# Side-chain replacements in a minibinder for dihydroneopterin aldolase

The target was 7,8-dihydroneopterin aldolase from Cyanobacteriota.

Target sequence: MAETKIYLNGVRAYGYVGLLPEEQILGQWFAVDAVLTLDWSAAATSDDIADTYDYRTAIGTIHRQIQTGRYKLVERLAGAIAQELFTEPRLGHLHLKVIKQPPIPDFQGSVAVEISGDRTHFSPTPASIATPEAKPAKKKSKPSTLTAHA

Starting binder: GKLVVEKEGGKAQLVIPLKDKKTFEAAAKLLEQMTPEQLREVAKNNAAKLGYEIEEDDDGGSVKLSKYKKDDKYYLKITFKNGNSLALEFPQ

The two are predicted to dock like this:
Amino acid sequence: MAETKIYLNGVRAYGYVGLLPEEQILGQWFAVDAVLTLDWSAAATSDDIADTYDYRTAIGTIHRQIQTGRYKLVERLAGAIAQELFTEPRLGHLHLKVIKQPPIPDFQGSVAVEISGDRTHFSPTPASIATPEAKPAKKKSKPSTLTAHA
Amino acid sequence: GKLVVEKEGGKAQLVIPLKDKKTFEAAAKLLEQMTPEQLREVAKNNAAKLGYEIEEDDDGGSVKLSKYKKDDKYYLKITFKNGNSLALEFPQ
Repeated sequence: MAETKIYLNGVRAYGYVGLLPEEQILGQWFAVDAVLTLDWSAAATSDDIADTYDYRTAIGTIHRQIQTGRYKLVERLAGAIAQELFTEPRLGHLHLKVIKQPPIPDFQGSVAVEISGDRTHFSPTPASIATPEAKPAKKKSKPSTLTAHA
Repeated sequence: GKLVVEKEGGKAQLVIPLKDKKTFEAAAKLLEQMTPEQLREVAKNNAAKLGYEIEEDDDGGSVKLSKYKKDDKYYLKITFKNGNSLALEFPQ
């Protein structure tokens, strides 16, 4: 069988993921490279969007996770992106790299995390969810302390 | 935080209040090591997060970082050449 892939290269968004308070307040640019393995071979003949995956959906997921995610670790951001991408049933395998430029004194480089896997890697099995505890704590929205200028 | 925007001749000022001194000092140390381009990116993206676009001069003038105390509050302000600004505020 032919293997088909979609490459997302350099998807950038500004976000507030980070362990350091200054990262969480000031933010930074993130970049994501992703390789989506899924069958689009029919679209190569049909020229029909229904026969492929609309990669704009993946770009939107990546943007939203970076912009609105409030994770301490870039590994957690990568996991959140992967989990949401696998809501697409046609996605068979994902290779994901998330790159940040953390504000470490005298550091001019970047840090990246990379993960590859299929649906079983990013989803809990039903058998591993032993007992629901008390309701999960509701996610608190940040209070808005700013008034938009009228 | 507070925003003051005046139309004619006014300056857009976006103020983000911080709740602790350690965070203010860490932000100051980080911003003081940034290039003017990095400072511009921080100010523009934080304004955009809050729904505002900071307009810049057409010639791409430099930004300035200032740190000062006024009315018993500490400020760390990124000011564009045209006077528009984004500031972190730490009340004493």

However plausible, the structures and binding effects described here were all computed, not measured.

Variant 1. With p.Asn45Arg + p.Leu50Asp, predicted binding deteriorated sharply relative to the starting design. Asn45, on the binder's second helix, had rested against target Tyr14, while Leu50 had no lasting contact. The variant could not be placed reliably on the target. A long, charged arginine may have fitted poorly beside the ring, or aspartate may have destabilized the helix.

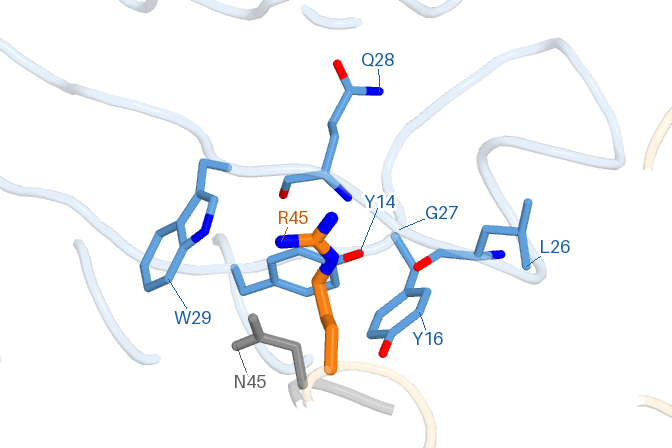
The p.Asn45Arg site on the earlier pose, with the old side chain gray, the new one orange, and target residues including Tyr14, Tyr16 and Trp29 blue. These views use one predicted model apiece and draw its polar contacts as dashes; only those that persist from model to model count as bonds in the text.

Variant 2. For p.Ala26Asp + p.Leu30Phe + p.Val42Tyr, predicted binding strength seemed far lower than for the starting design. On the binder's first helix, Ala26 had grazed target Glu22, and Leu30 had lain against Glu22, Leu26 and Pro103. Val42, on the second helix, had also met target Leu26. No dependable binding arrangement emerged. Possible causes were repulsion between the new aspartate and Glu22, and crowding of target Leu26 by the aromatic rings.

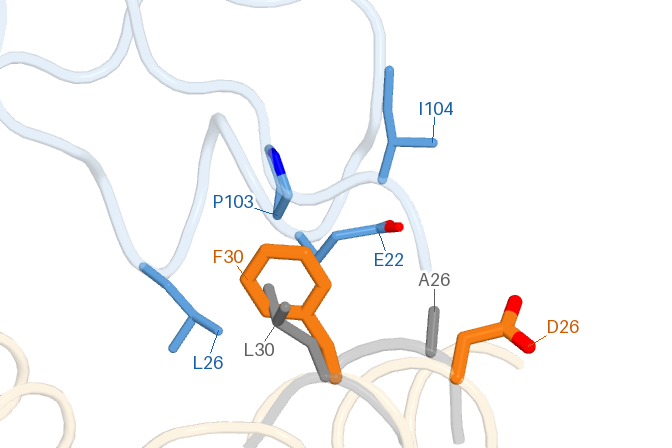
p.Leu30Phe and p.Ala26Asp on the earlier pose, with target Glu22, Leu26 and Pro103.

Variant 3. The interface of the p.Val5Leu + p.Asn46Tyr variant was predicted to bind much worse than the original. Binder Val5, in the first strand, had made no regular contact. Binder Asn46 had lain against target Tyr16 and hydrogen-bonded to both that residue and the backbone of Leu26. The variant's position was uncertain. A compact amide can donate and accept hydrogen bonds at close range, an arrangement that tyrosine probably could not reproduce.

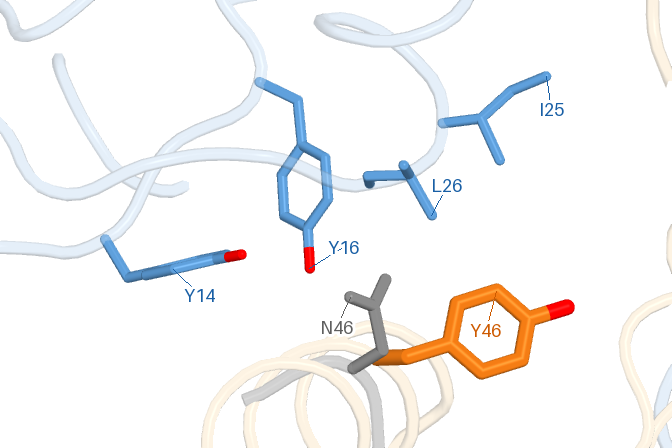
p.Asn46Tyr on the earlier pose, with target Tyr14, Tyr16, Ile25 and Leu26.

Variant 4. When p.Gln33Ser + p.Lys49Arg + p.Glu55Asp was assessed, it was predicted to bind more strongly than the starting design. Arg49, in the second helix, lay against target Tyr16 as lysine had, still near the like charge of target Arg70. Ser33 gave up a faint touch on target Pro105, and binder position 55 remained out of contact. The binder shifted, bringing its Leu88 onto target Ile25. Arginine's flat guanidinium group may have suited the tyrosine ring, although its contribution was not isolated. All three replacements were carried forward.

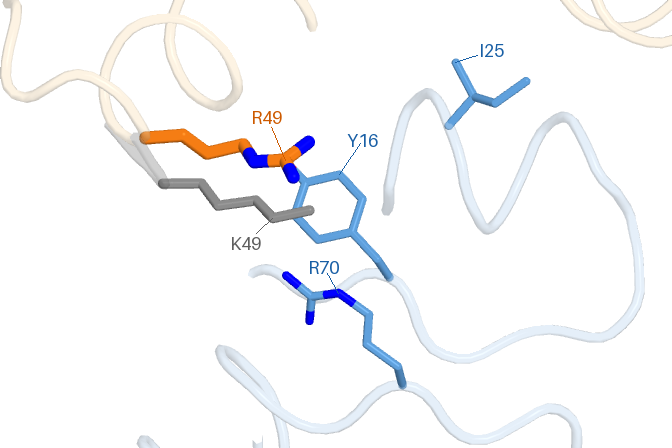
p.Lys49Arg on the new pose, with target Tyr16, Ile25 and Arg70.

Variant 5. With p.Lys7Phe + p.Glu56Leu, predicted binding remained essentially that of the best design so far. Neither strand position had held a lasting contact. Phe7 now reached Pro143 near the target's C terminus, while Leu56 found no partner. As the binder shifted, its Ile16 took over from Leu88 against target Ile25. The added hydrophobic contact brought no evident net benefit, and neither replacement was kept.

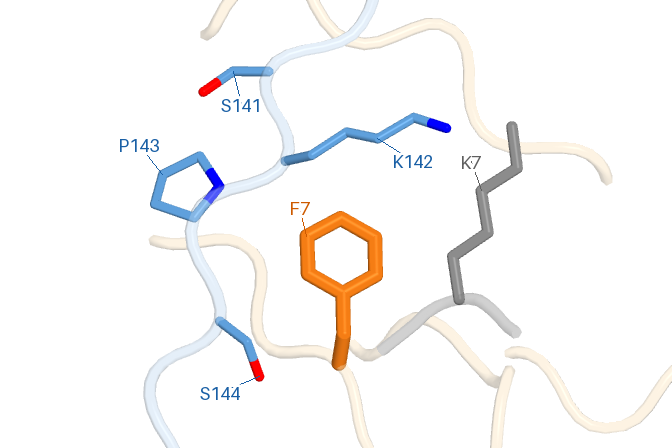
p.Lys7Phe on the new pose, with target Ser141, Lys142, Pro143 and Ser144.

Variant 6. For p.Ala27Val + p.Lys73Leu, computed binding strength seemed higher than for the best design so far. Ala27, in the first helix, had only brushed target Glu22 and Leu26. With some movement of the binder, valine settled against both and against Ile25. Its extra methyl groups plausibly filled space along this target helix. Binder position 73 made no regular contact before or after, though an indirect effect remained possible. Both replacements were retained.

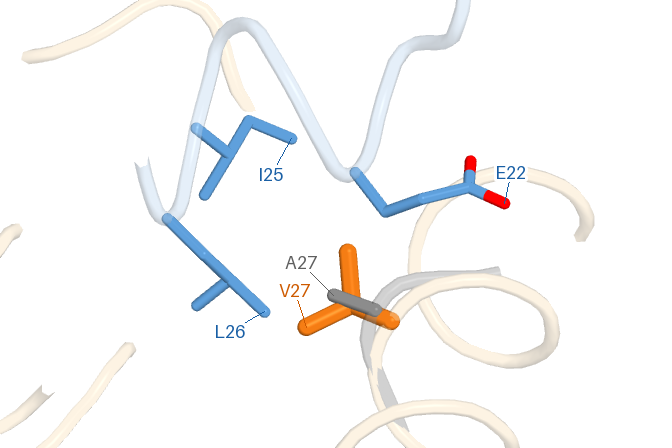
p.Ala27Val with target Glu22, Ile25 and Leu26.

Variant 7. For p.Val42Ile + p.Asn46Tyr, the modelled interface bound far worse than that of the best design so far, variant 6. Ile42 still met target Leu26, but the binder sat in a different orientation. Tyr46 lay against target Ile25 and hydrogen-bonded to its backbone, abandoning asparagine's links to Tyr16 and the Leu26 backbone. Together with variant 3, this suggested that the small amide helped position the binder, although tyrosine was never tried alone.

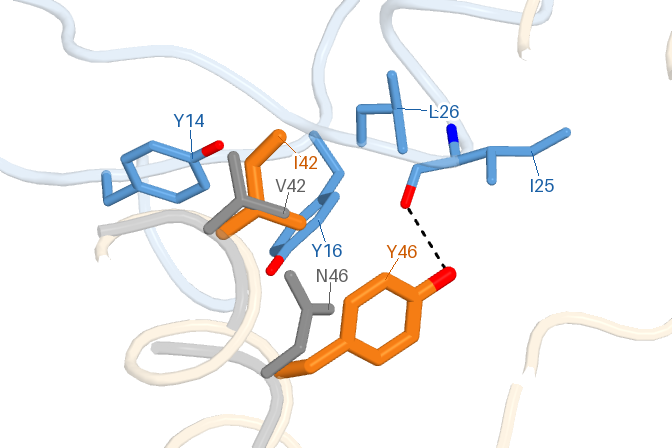
p.Asn46Tyr and p.Val42Ile on the new pose, with target Tyr14, Tyr16, Ile25 and Leu26.

Variant 8. Assessed next, p.Leu30Ala + p.Lys67Leu was predicted to bind much less strongly than the best design so far. Binder Ala30 kept the contact with target Glu22 but no longer reached Leu26 or Pro103, and strand position 67 stayed out of contact. The binder moved, its Leu88 leaving target Ile25 and its Leu3 meeting target His149. A lone methyl group was probably too small to cover the hydrophobic surface that leucine had spanned.

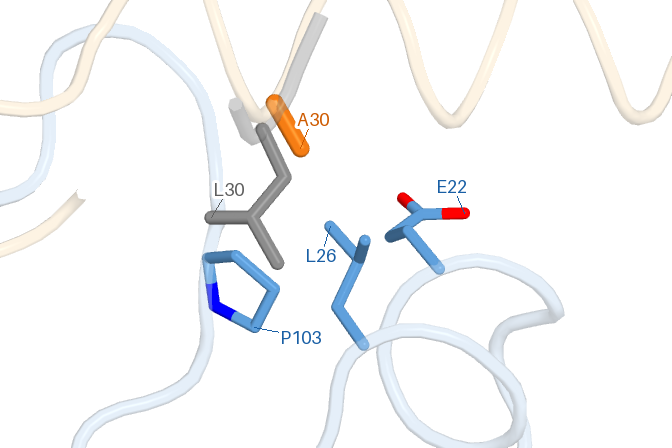
p.Leu30Ala on the new pose, with target Glu22, Leu26 and Pro103.

Variant 9. With p.Val42Met + p.Asn45Phe, predicted binding fell steeply from the best design so far. Binder Val42 had rested on target Leu26, and Asn45 by now lay against both Tyr14 and Trp29. The variant had no well-defined position on the target. Aromatic neighbours can favor phenylalanine, but enlarging both side chains may have held the second helix away from the surface.

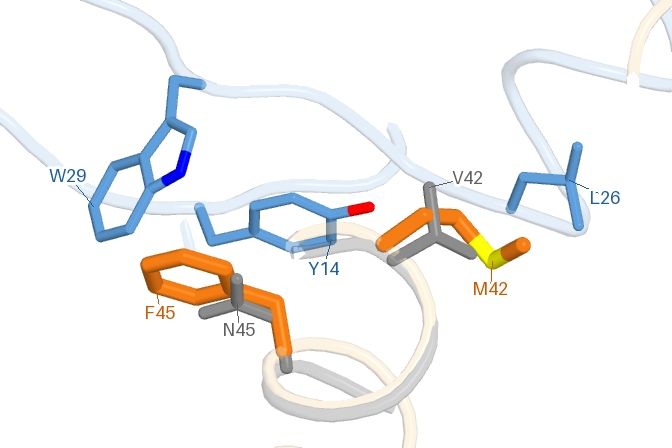
p.Asn45Phe and p.Val42Met on the earlier pose, with target Tyr14, Leu26 and Trp29.

Variant 10. For p.Leu30Val + p.Leu73Lys, expected binding strength seemed about level with the best design so far. Binder Val30 preserved leucine's contacts with target Glu22, Leu26 and Pro103 and added Pro105. Binder Ser33 also met Pro105, while Val27 lost target Ile25. The restored Lys73 had no regular partner. Valine thus appeared large enough at position 30 where alanine had not, but the variant was not adopted.

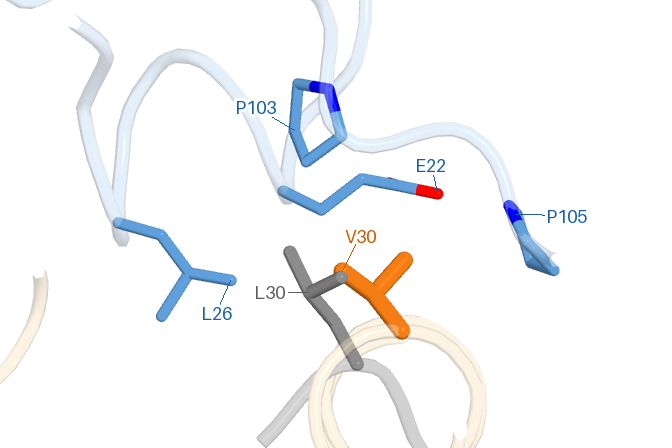
p.Leu30Val with target Glu22, Leu26, Pro103 and Pro105.

Variant 11. The interface of p.Leu31Thr + p.Arg49Trp was predicted to bind far worse than that of the best design so far. Thr31, in the first helix, still touched target Leu26. Trp49 lay against target Tyr16 and Gln67, removing the like-charge pairing with Arg70. The binder shifted and its Leu88 lost target Ile25. Any electrostatic relief was apparently outweighed, perhaps by the bulky indole or by threonine's smaller, more polar surface.

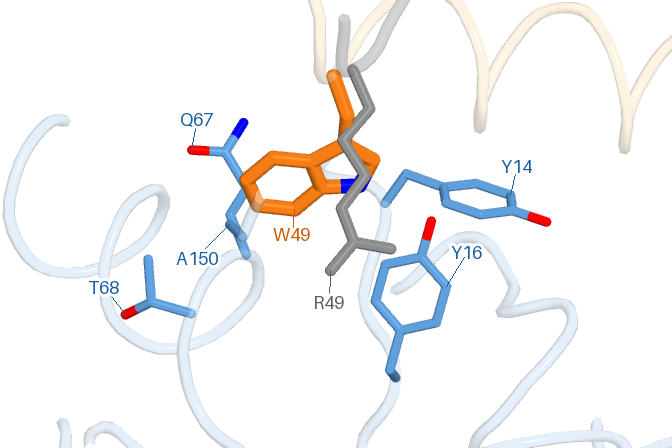
p.Arg49Trp on the new pose, with target Tyr14, Tyr16 and Gln67.

Variant 12. On assessment, p.Leu31Phe + p.Asn45Phe was predicted to bind far less strongly than the best design so far. Binder Phe31 lost leucine's hold on target Leu26, and Phe45 kept Tyr14 but lost Trp29. The binder slid: its Ile16 and Pro17 displaced Leu18 and Val27 at target Ile25, and Leu18 replaced Leu30 at target Glu22. The rings seemed to rearrange the interface instead of filling it.

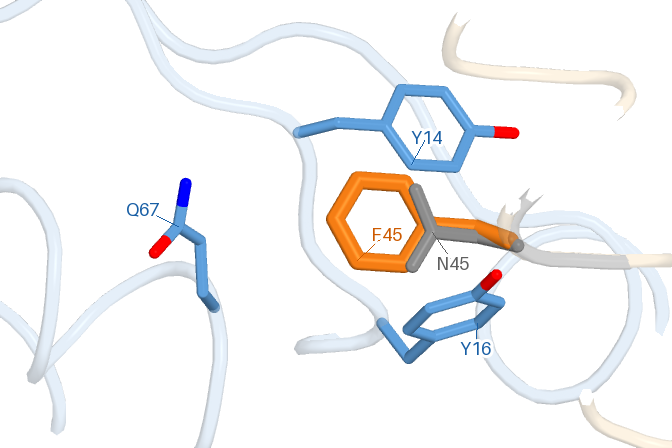
p.Asn45Phe on the new pose, with target Tyr14, Tyr16 and Gln67.

Variant 13. With p.Glu41Pro + p.Arg49Lys, modelled binding deteriorated greatly relative to the best design so far. Glu41, in the second helix, had hydrogen-bonded to target Trp29, whereas proline only skimmed Trp29 and Tyr14. Lys49 kept arginine's neighbours, and binder Leu88 lost target Ile25. Proline lacks a side-chain acceptor and can distort a helix, making it the likelier cause, although the return to lysine may have contributed.

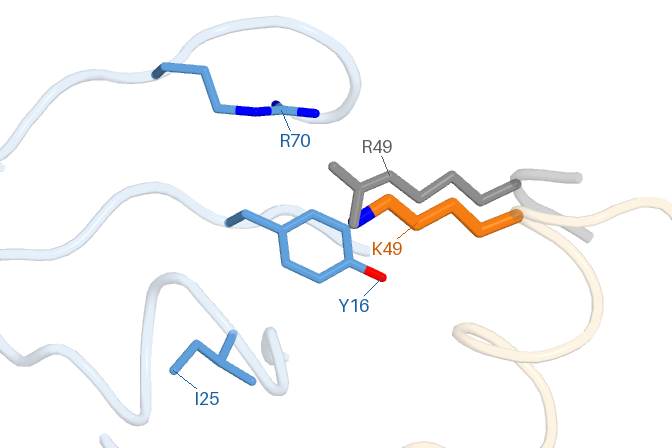
p.Arg49Lys with target Tyr16, Ile25 and Arg70.

Variant 14. For p.Val27Met + p.Leu31Ile + p.Asn45Leu, predicted binding strength seemed much lower than for the best design so far. Binder Val27 and Leu31 had both met target Leu26, while Asn45 had adjoined Tyr14 and Trp29. No reliable placement was found, so no replacement could be singled out. All the new side chains were hydrophobic, suggesting that shape mattered as well as nonpolar character.

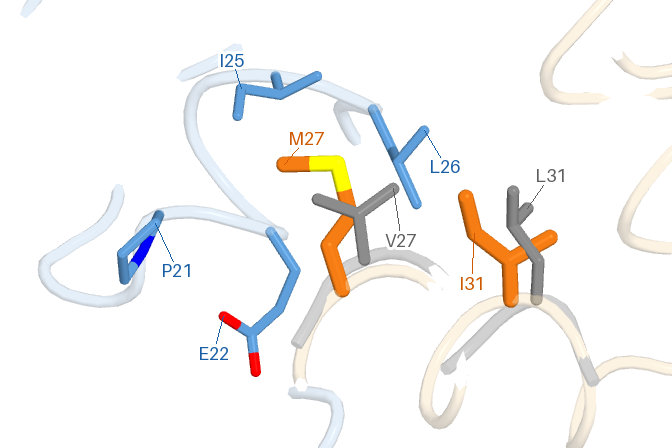
p.Val27Met and p.Leu31Ile on the earlier pose, with target Pro21, Glu22, Ile25 and Leu26.

Variant 15. For p.Leu18Ile + p.Leu31Gln + p.Glu41Leu, the computed interface bound much worse than that of the best design so far. Leu18, in the binder's second strand, had touched target Ile25. Gln31 introduced a polar group where leucine had met target Leu26, and Leu41 could not accept a hydrogen bond from Trp29. Either mismatch could have explained why the variant found no convincing position.

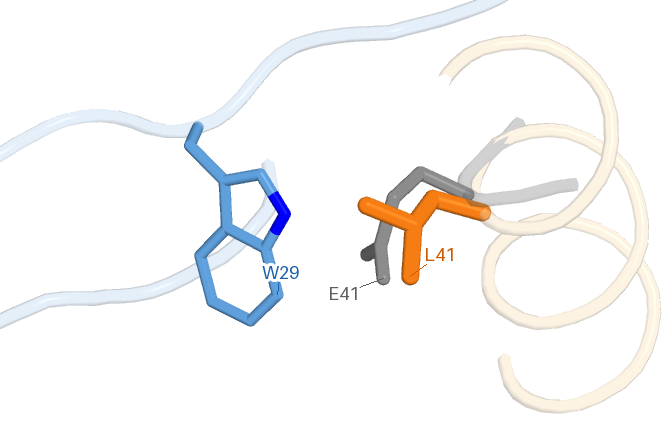
p.Glu41Leu on the earlier pose, with target Trp29.

Variant 16. When p.Glu41Asp + p.Leu88Pro was assessed, it was predicted to bind more strongly than the best design so far. Binder Asp41 preserved the hydrogen bond to target Trp29 with a shorter side chain, and Arg49 gained one to target Tyr16. Pro88, in a loop, gave up target Ile25, as did binder Leu18 and Val27. Better polar geometry may have outweighed that lost packing, though the replacements were not separated. Both were carried forward.

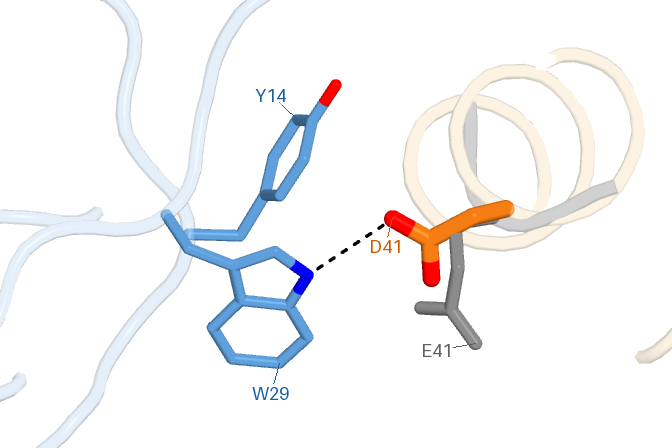
p.Glu41Asp with target Tyr14 and Trp29.

Variant 17. With p.Ile16Thr + p.Leu31Ile, predicted binding deteriorated relative to the best design so far. Binder Ile16 had lightly touched target Ile25 and Leu26, whereas threonine brushed only Ile25. Ile31 still met target Leu26, and binder Lys2 replaced Arg49 as the like charge near target Arg70. These modest changes did not clearly explain the decline, and neither replacement was kept.

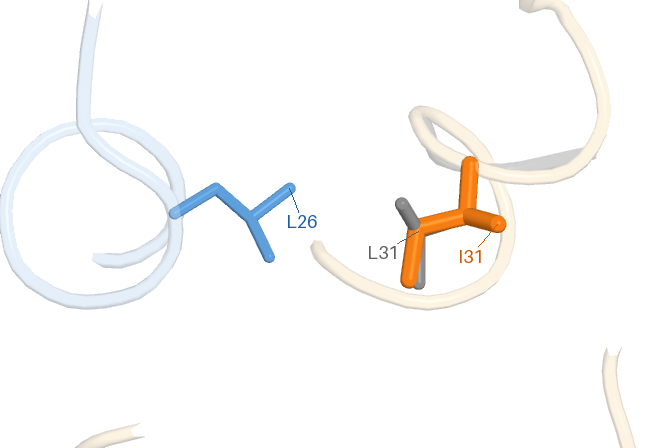
p.Leu31Ile with target Leu26.

The best design overall was variant 16, predicted to bind far better than the start and with a confidently modelled interface. It carried p.Ala27Val + p.Gln33Ser + p.Glu41Asp + p.Lys49Arg + p.Glu55Asp + p.Lys73Leu + p.Leu88Pro.

Final binder: GKLVVEKEGGKAQLVIPLKDKKTFEAVAKLLESMTPEQLRDVAKNNAARLGYEIDEDDDGGSVKLSKYKKDDLYYLKITFKNGNSLAPEFPQ

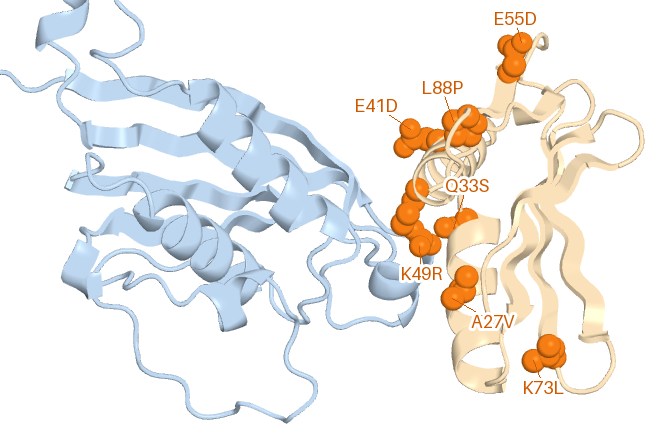
The final complex, with the target pale blue, the binder pale orange, and side chains that differ from the start as orange spheres.

The predictions favored a binder that surrounded target Leu26 with moderately sized aliphatic side chains: valine at 27 and 42, leucine at 31, and leucine or valine at 30. Positions 27 and 30 also met target Glu22, and position 30 reached Pro103. Packing on target Ile25 appeared dispensable.

Against the target's aromatic residues, the predictions favored polar side chains on the second helix. These were a carboxylate at 41 to bond with Trp29, asparagine at 45 against Tyr14 and Trp29, asparagine at 46 to bond with Tyr16 and the Leu26 backbone, and arginine at 49 against Tyr16, even with target Arg70 nearby.

They disfavored variants with aromatic rings at binder positions 30, 31, 42, 45, 46 or 49, alanine at 30, polar residues at 31, or no hydrogen-bond acceptor at 41. Because every variant combined replacements, each preference remained an inference.